Interviewer: The target is a DUF2922 domain-containing protein from Negativicoccus succinicivorans, possibly just one domain of it: MKTLQMIFTAGSTTGTLSLREPKDGLTLAAVQAVAQKIATDGVFADVNGKYSEFVKAQMIERTVTELA

The starting binder is a nanobody: QVQLVESGGGLVQAGGSLRLSCAASGSSFYVLGGGWYRQAPGKERELVAAIDAGGGTDYADSVKGRFTISRDNAKNTVYLQMNSLKPEDTAVYYCNFEVIEIRGRSLEYYDYWGKGTPVTVSS

Backbone model:
């Protein structure tokens, strides 16, 4: 299972927006363009502050192997 | 919710040109990518051209050099310029948008598909 994380500044720390199961072939350029617009629109915040600047994107892949 | 409006298809003679457009409308969404697929009778739907939010493009080998995809981010619209058309290009062309929708305090990924735009290229 893959999860895309978009990390933003939030006041003096960071906040994260996550998307489950993004398509294959998603580029940083595409994710950055969208994340920058999300930050500019100011539509998310948490207790630490508004998600105001895109910091980085990362893909987390989790694999589960059942013990035999 | 996102709705797609397609236009620009029709009948054209071989060697001619057509321009397809596809506009996404709705509220609370962000476009990750858009493009066109096509399906000829009795065949599987295949990618024709795609463009992502960062400007990266991808084309089927059979259309490279003849088709150009572009976008207008302000209008959430993608365009396909189809030049030097061949009878083999005859198909129904479906636009596709890949979006992130705001759902309350979360984001969700969705694919949206147009109804299809018939293109016929006569010899």
């Amino acid at each position: 299972m893959k999860t895309l994380q978009m990390i933003f500044t939030a006041g003096s720390t960071t906040g994260t927006l996550s998307l489950r199961e993004p398509k294959d072939g998603l580029t940083l350029a595409a994710v950055q363009a969208v994340a920058q617009k999300i930050a500019t629109d100011g539509v998310f915040a948490d207790v630490n502050g508004k998600y105001s600047e895109f910091v980085k994107a990362q893909m987390i892949e989790r694999t589960v192997t059942e013990l035999a | 919710q996102v709705q797609l409006v397609e236009s620009g298809g029709g009948l054209v003679q071989a060697g001619g040109s057509l321009r397809l457009s596809c506009a996404a409308s709705g509220s609370s969404f962000y476009v990750l990518g858009g493009g066109w697929y096509r399906q000829a009778p009795g065949k599987e739907r295949e990618l024709v051209a795609a463009i992502d939010a960062g400007g990266g493009t991808d084309y089927a080998d059979s259309v490279k050099g003849r088709f150009t995809i572009s976008r207008d981010n302000a209008k959430n619209t993608v365009y396909l310029q189809m030049n030097s058309l061949k009878p083999e290009d005859t198909a129904v062309y479906y636009c596709n948008f890949e979006v992130i929708e705001i759902r309350g305090r979360s984001l969700e990924y969705y694919d949206y598909w147009g109804k299809g735009t018939p293109v016929t290229v006569s010899s």

Where is the site?

Designer: It spans the target's helical surface from Ala29 to Asp41, a strand from Thr16 to Arg20, and loop residues including Lys23 and Phe44. All structures and outcomes here are predictions, so experiments might show something different.

Interviewer: With the starting design as the current lead, what do Ala53 to Phe and Gly54 to Leu do?

Designer: The mutant ranks lower. These small CDR2 residues lie by the target's helix, with Ala53 against its Ala30. Crowding is plausible, but the mutant cannot be placed reliably.

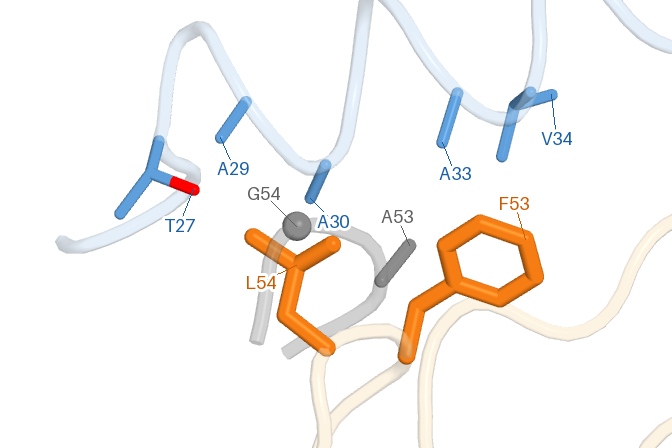
Ala53 to Phe and Gly54 to Leu near target Ala29 and Ala30, with old side chains gray, new ones orange and target residues blue. In every panel, a dashed line is a polar contact in that particular model; the text goes by what most predictions agree on, which may be fewer bonds.

Interviewer: What about Tyr30 to Arg, Ser106 to Arg and Leu107 to Thr?

Designer: Predicted affinity is far lower. In CDR1, Tyr30 normally covers target Val34, Lys37 and Ile38 and hydrogen-bonds to Asp41, while CDR3's Leu107 meets target Leu17 and Phe44. Polar replacements may suit these largely greasy patches poorly, though the new geometry is uncertain.

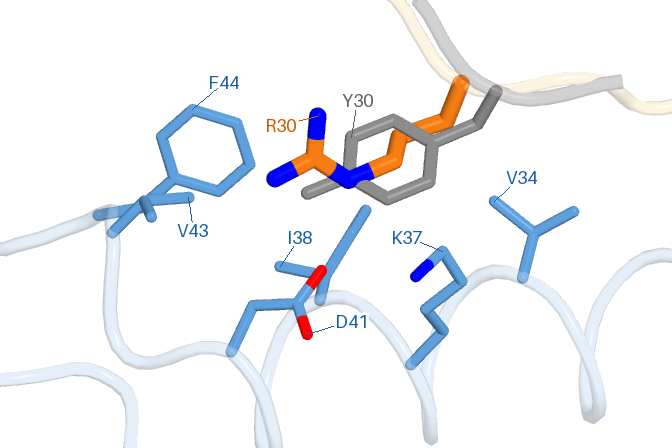
Tyr30 to Arg beside target Val34, Lys37 and Asp41.

Interviewer: And Tyr30 to Leu, Gly54 to Arg and Leu107 to Gln?

Designer: Computed binding goes down sharply, with no dependable structure. Leucine stays hydrophobic but lacks tyrosine's ring and hydrogen-bonding hydroxyl. The other mutations may share the blame.

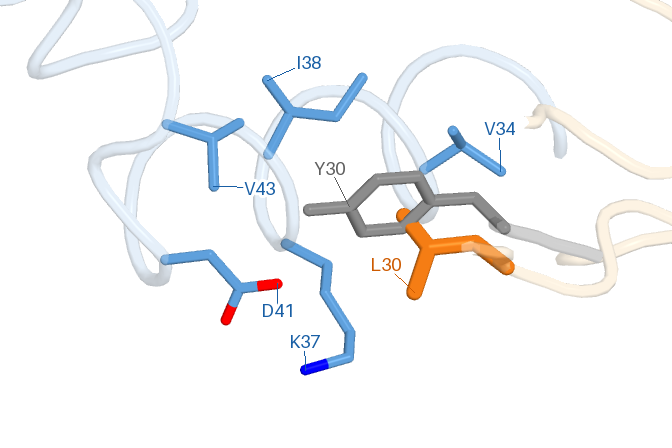
Tyr30 to Leu, overlaid on the earlier design's pose, near target Ile38 and Asp41.

Interviewer: Tyr30 to His, Gly54 to Val and Leu107 to Phe?

Designer: This ranks far lower, and its placement is unclear. Histidine's smaller, more polar ring may cover the target's helix less well, and phenylalanine may fit differently against target Leu17.

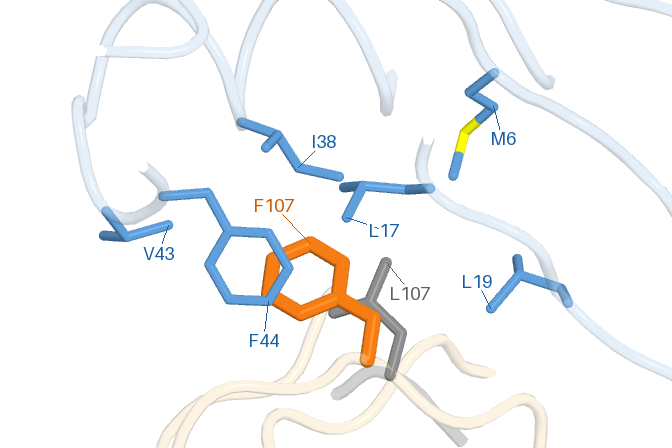
Leu107 to Phe among target Leu17, Leu19 and Phe44.

Interviewer: How do Asp52 to Glu, Ile102 to Leu and Leu107 to Arg fare?

Designer: They are predicted to weaken binding. Glu52 keeps the hydrogen bond to target Thr27, and Leu102 still meets target Phe44. However, Arg107 brings charge against hydrophobic target Leu17 and Phe44, and binder Arg105 loses its hydrogen bond to the target's Ala45 backbone. Either could be costly.

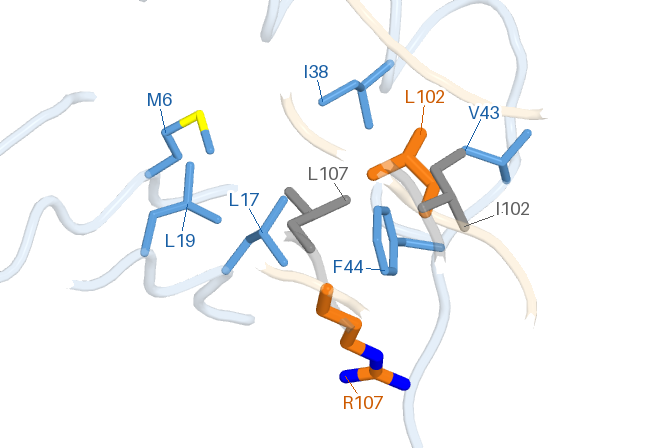
Leu107 to Arg and Ile102 to Leu near target Leu17 and Phe44.

Interviewer: Leu32 to Phe, Gly54 to Ile and Glu98 to Gln?

Designer: Predicted affinity is lower. Phe32 keeps leucine's contacts with target Leu26 and Val34, adding Leu19 and Val31, and Ile54 reaches target Ala29. But neutral Gln98 gives up the salt bridge to target Lys23, and binder Asp52 leaves target Ala30. More contact need not mean a better fit.

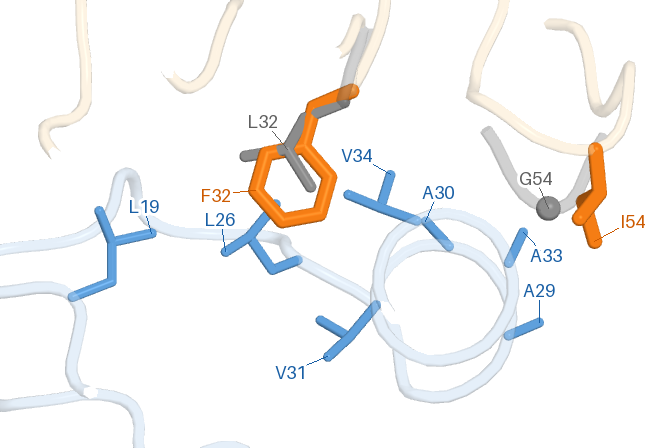
Leu32 to Phe and Gly54 to Ile near target Leu26, Ala29 and Val34.

Interviewer: What of Arg105 to Ser and Leu107 to Ala?

Designer: The pair is predicted to be neutral, so the current lead stays. Ser105 loses the bond to target Ala45, and Ala107 retains target Leu17 but not Phe44. Binder Tyr30 gains contact with target Val43, perhaps compensating.

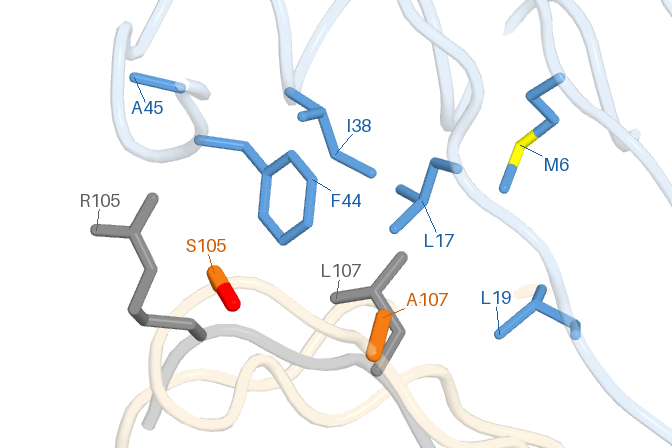
Leu107 to Ala and Arg105 to Ser near target Leu17, Phe44 and Ala45.

Interviewer: Tyr30 to Phe, Leu32 to Asn and Gly54 to Asp?

Designer: They are predicted to be strongly deleterious. Phe30 lacks a hydroxyl to offer target Asp41, and Asn32 is polar where leucine meets target Leu26 and Val34. Without a trustworthy structure, these remain possible reasons.

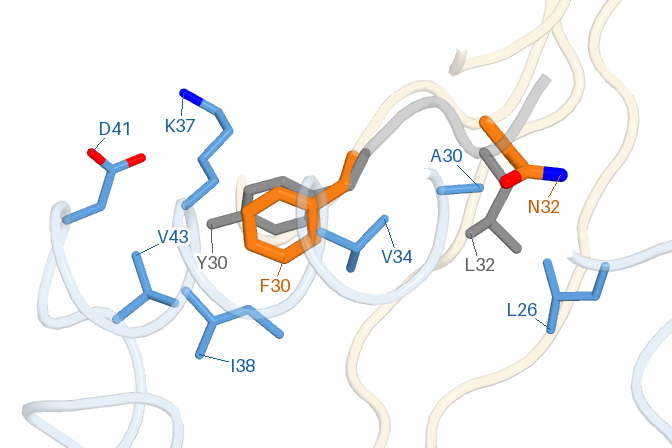
Tyr30 to Phe and Leu32 to Asn near target Leu26, Val34 and Asp41.

Interviewer: Arg105 to His and Ser106 to Glu?

Designer: The mutant ranks higher and becomes the current lead. In place of arginine's bond to target Ala45, His105 rests on target Phe44, hydrogen-bonds to Asp46 and Tyr51, and pairs backbones with Ser18. Position 106, previously unengaged, forms a salt bridge with target Arg20. Binder Leu107 leaves target Phe44 and lies along the strand, also pairing with target Ser18. CDR3 seems better seated, though neither mutation is isolated.

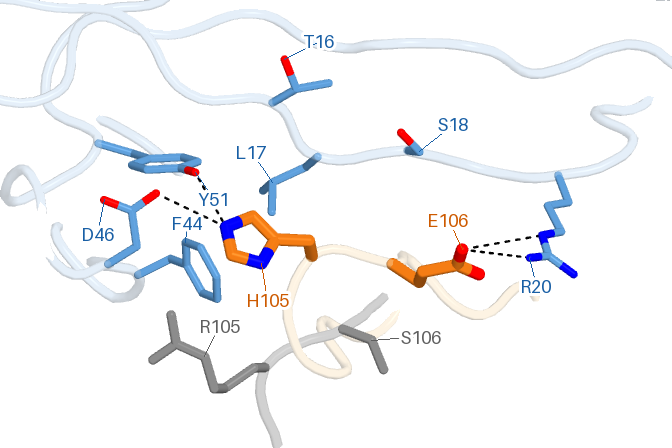
Arg105 to His and Ser106 to Glu, with the old binder overlaid on the new pose, near target Ser18, Arg20, Asp46 and Tyr51.

Interviewer: From there, Gly104 to Ser and Leu107 to Ile?

Designer: Computed binding goes down steeply. Ile107 loses leucine's contact with target Met6, both backbone bonds to target Ser18 disappear, and binder His105 releases target Asp46. The loop may need glycine's flexibility, or may poorly accommodate isoleucine's branching near the backbone.

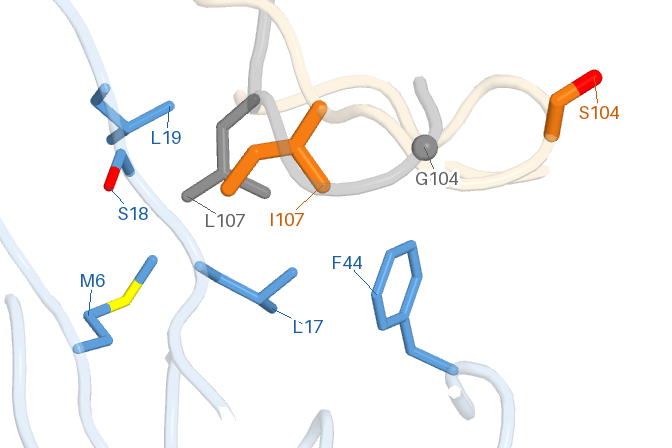
Leu107 to Ile and Gly104 to Ser near target Met6, Ser18 and Phe44.

Interviewer: Tyr30 to Glu, His105 to Asn and Leu107 to Ser?

Designer: That ranks far lower, with no reliable arrangement. Glu30 could repel target Asp41, while the smaller Asn105 and Ser107 would offer less surface to target Phe44 and the strand.

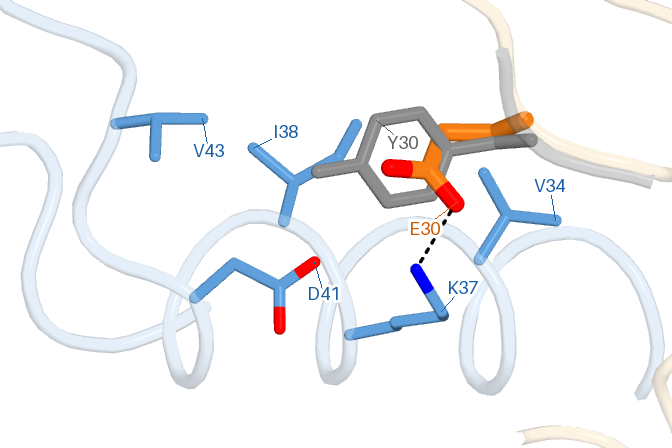
Tyr30 to Glu beside target Lys37 and Asp41.

Interviewer: What happens with Gly54 to Ala, Ile100 to Leu and Tyr109 to Glu?

Designer: Together they are predicted to strengthen binding, and all carry forward. Ala54's methyl meets target Ala29, and position 100 shifts from target Val34 to Leu19. Where tyrosine only grazes target Leu19 and Lys23, Glu109 lies against both and hydrogen-bonds to that lysine's backbone. These gains apparently outweigh binder Glu98's lost salt bridge.

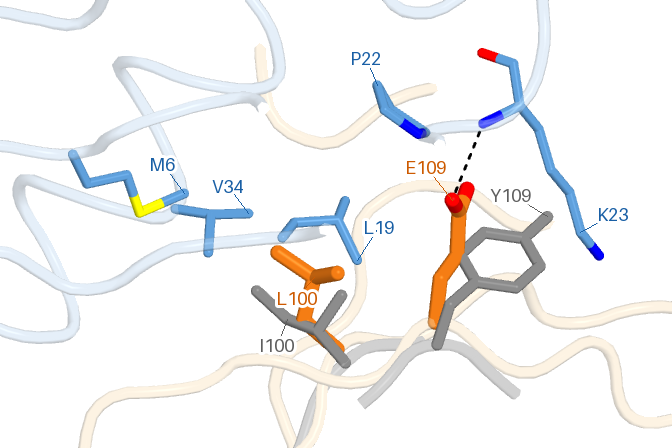
Tyr109 to Glu and Ile100 to Leu near target Leu19, Lys23 and Val34.

Interviewer: Leu32 to Ile, Leu100 to Met, Glu109 to Val and Tyr110 to Trp?

Designer: Predicted affinity is much lower. Ile32 loses target Val34, Met100 trades target Leu19 for Met6 and Val34, and Val109 drops the bond to target Lys23. Position 110 stays off the interface. Binder His105 also unpairs from target Ser18, so the damage may be distributed.

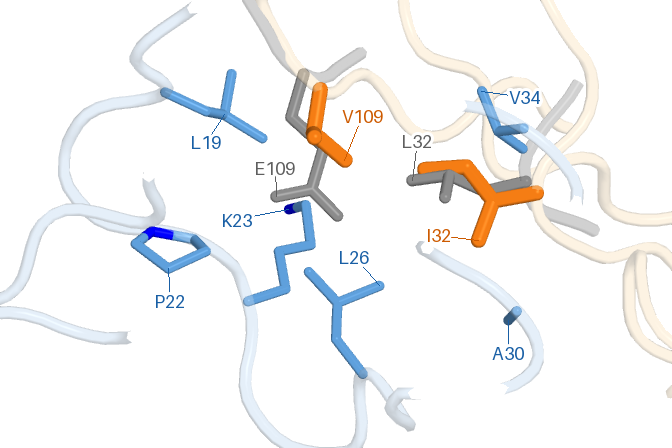
Glu109 to Val and Leu32 to Ile near target Lys23, Leu26 and Val34.

Interviewer: Val31 to Ile, Gly56 to Ala, Asp58 to Asn and Glu108 to Asp?

Designer: Computed binding goes up, making this the current lead. The contacts do not explain why. Before and after, position 31 only brushes target Val34, 108 skims target Leu19, and 56 and 58 have no lasting partner.

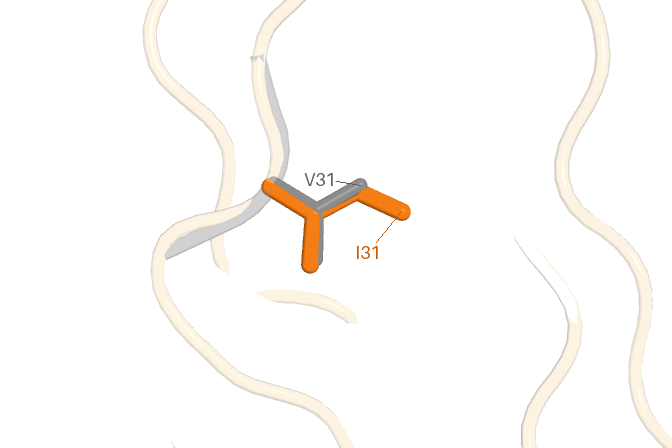
Val31 to Ile, with no target residue close enough to draw.

Interviewer: Tyr30 to Asn and Asp111 to Asn?

Designer: This mutant ranks lower. Of tyrosine's broad footprint, little Asn30 keeps only target Ile38. Asn111 loses the salt bridge that Asp111 now makes with target Lys23. Binder Glu98 regains its bridge to that lysine, but binder Glu109 loses its hydrogen bond there.

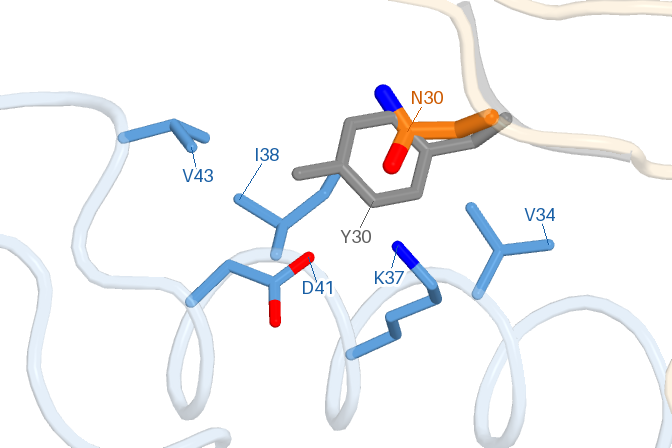
Tyr30 to Asn beside target Val34, Ile38 and Asp41.

Interviewer: Ile31 to Trp and Glu109 to Ile?

Designer: They are predicted to weaken binding greatly. Trp31 remains peripheral. Ile109 touches target Leu19 and Pro22, but its side chain cannot hydrogen-bond to target Lys23. Binder His105 also loses its hold on target Ser18 and Phe44, suggesting a wider disturbance of CDR3.

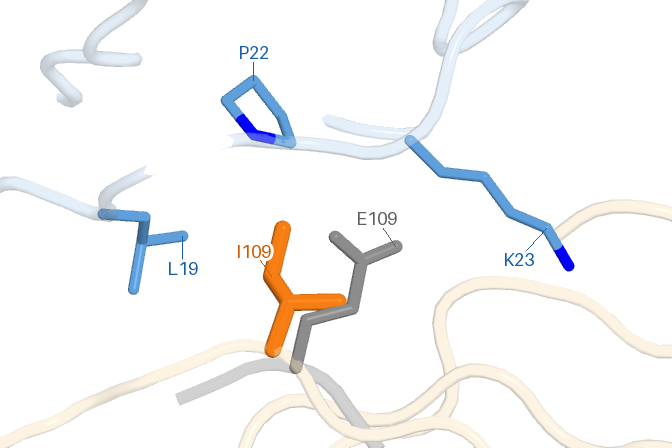
Glu109 to Ile near target Leu19, Pro22 and Lys23.

Interviewer: Which design is best overall?

Designer: The current lead, which ranks far higher than the start. It carries the new residues Ile31, Ala54, Ala56, Asn58, Leu100, His105, Glu106, Asp108 and Glu109: QVQLVESGGGLVQAGGSLRLSCAASGSSFYILGGGWYRQAPGKERELVAAIDAAGATNYADSVKGRFTISRDNAKNTVYLQMNSLKPEDTAVYYCNFEVLEIRGHELDEYDYWGKGTPVTVSS

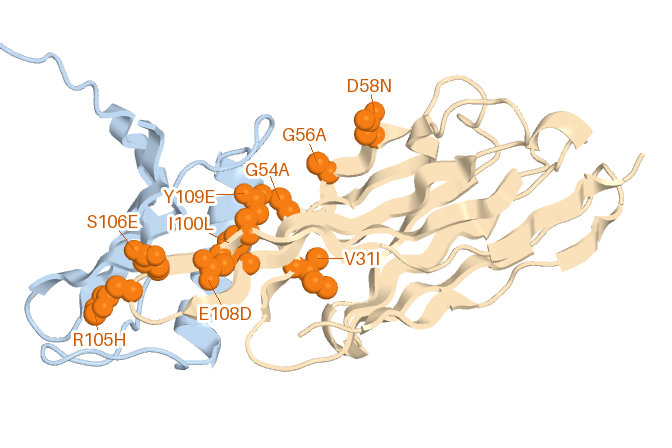
The final complex, with the target pale blue, the binder pale orange and side chains that differ from the start as orange spheres.

Interviewer: What does this target want from a binder?

Designer: The predictions favor Tyr30 across the target's helix and bonded to its Asp41, hydrophobic Leu32 nearby, and small residues at binder positions 53 and 54. In CDR3, they favor Leu100, Ile102 and Leu107 for hydrophobic contact, backbone pairing with target Ser18, and His105 reaching target Asp46 and Tyr51. Acidic side chains suit the basic spots: Glu106 at target Arg20, and Glu109 and Asp111 at target Lys23.

They disfavor replacing Tyr30, adding bulk at 53 and 54, putting charge at 107 or placing a branched hydrophobic residue at 109. Because every mutant combines mutations, each single-position preference remains an inference.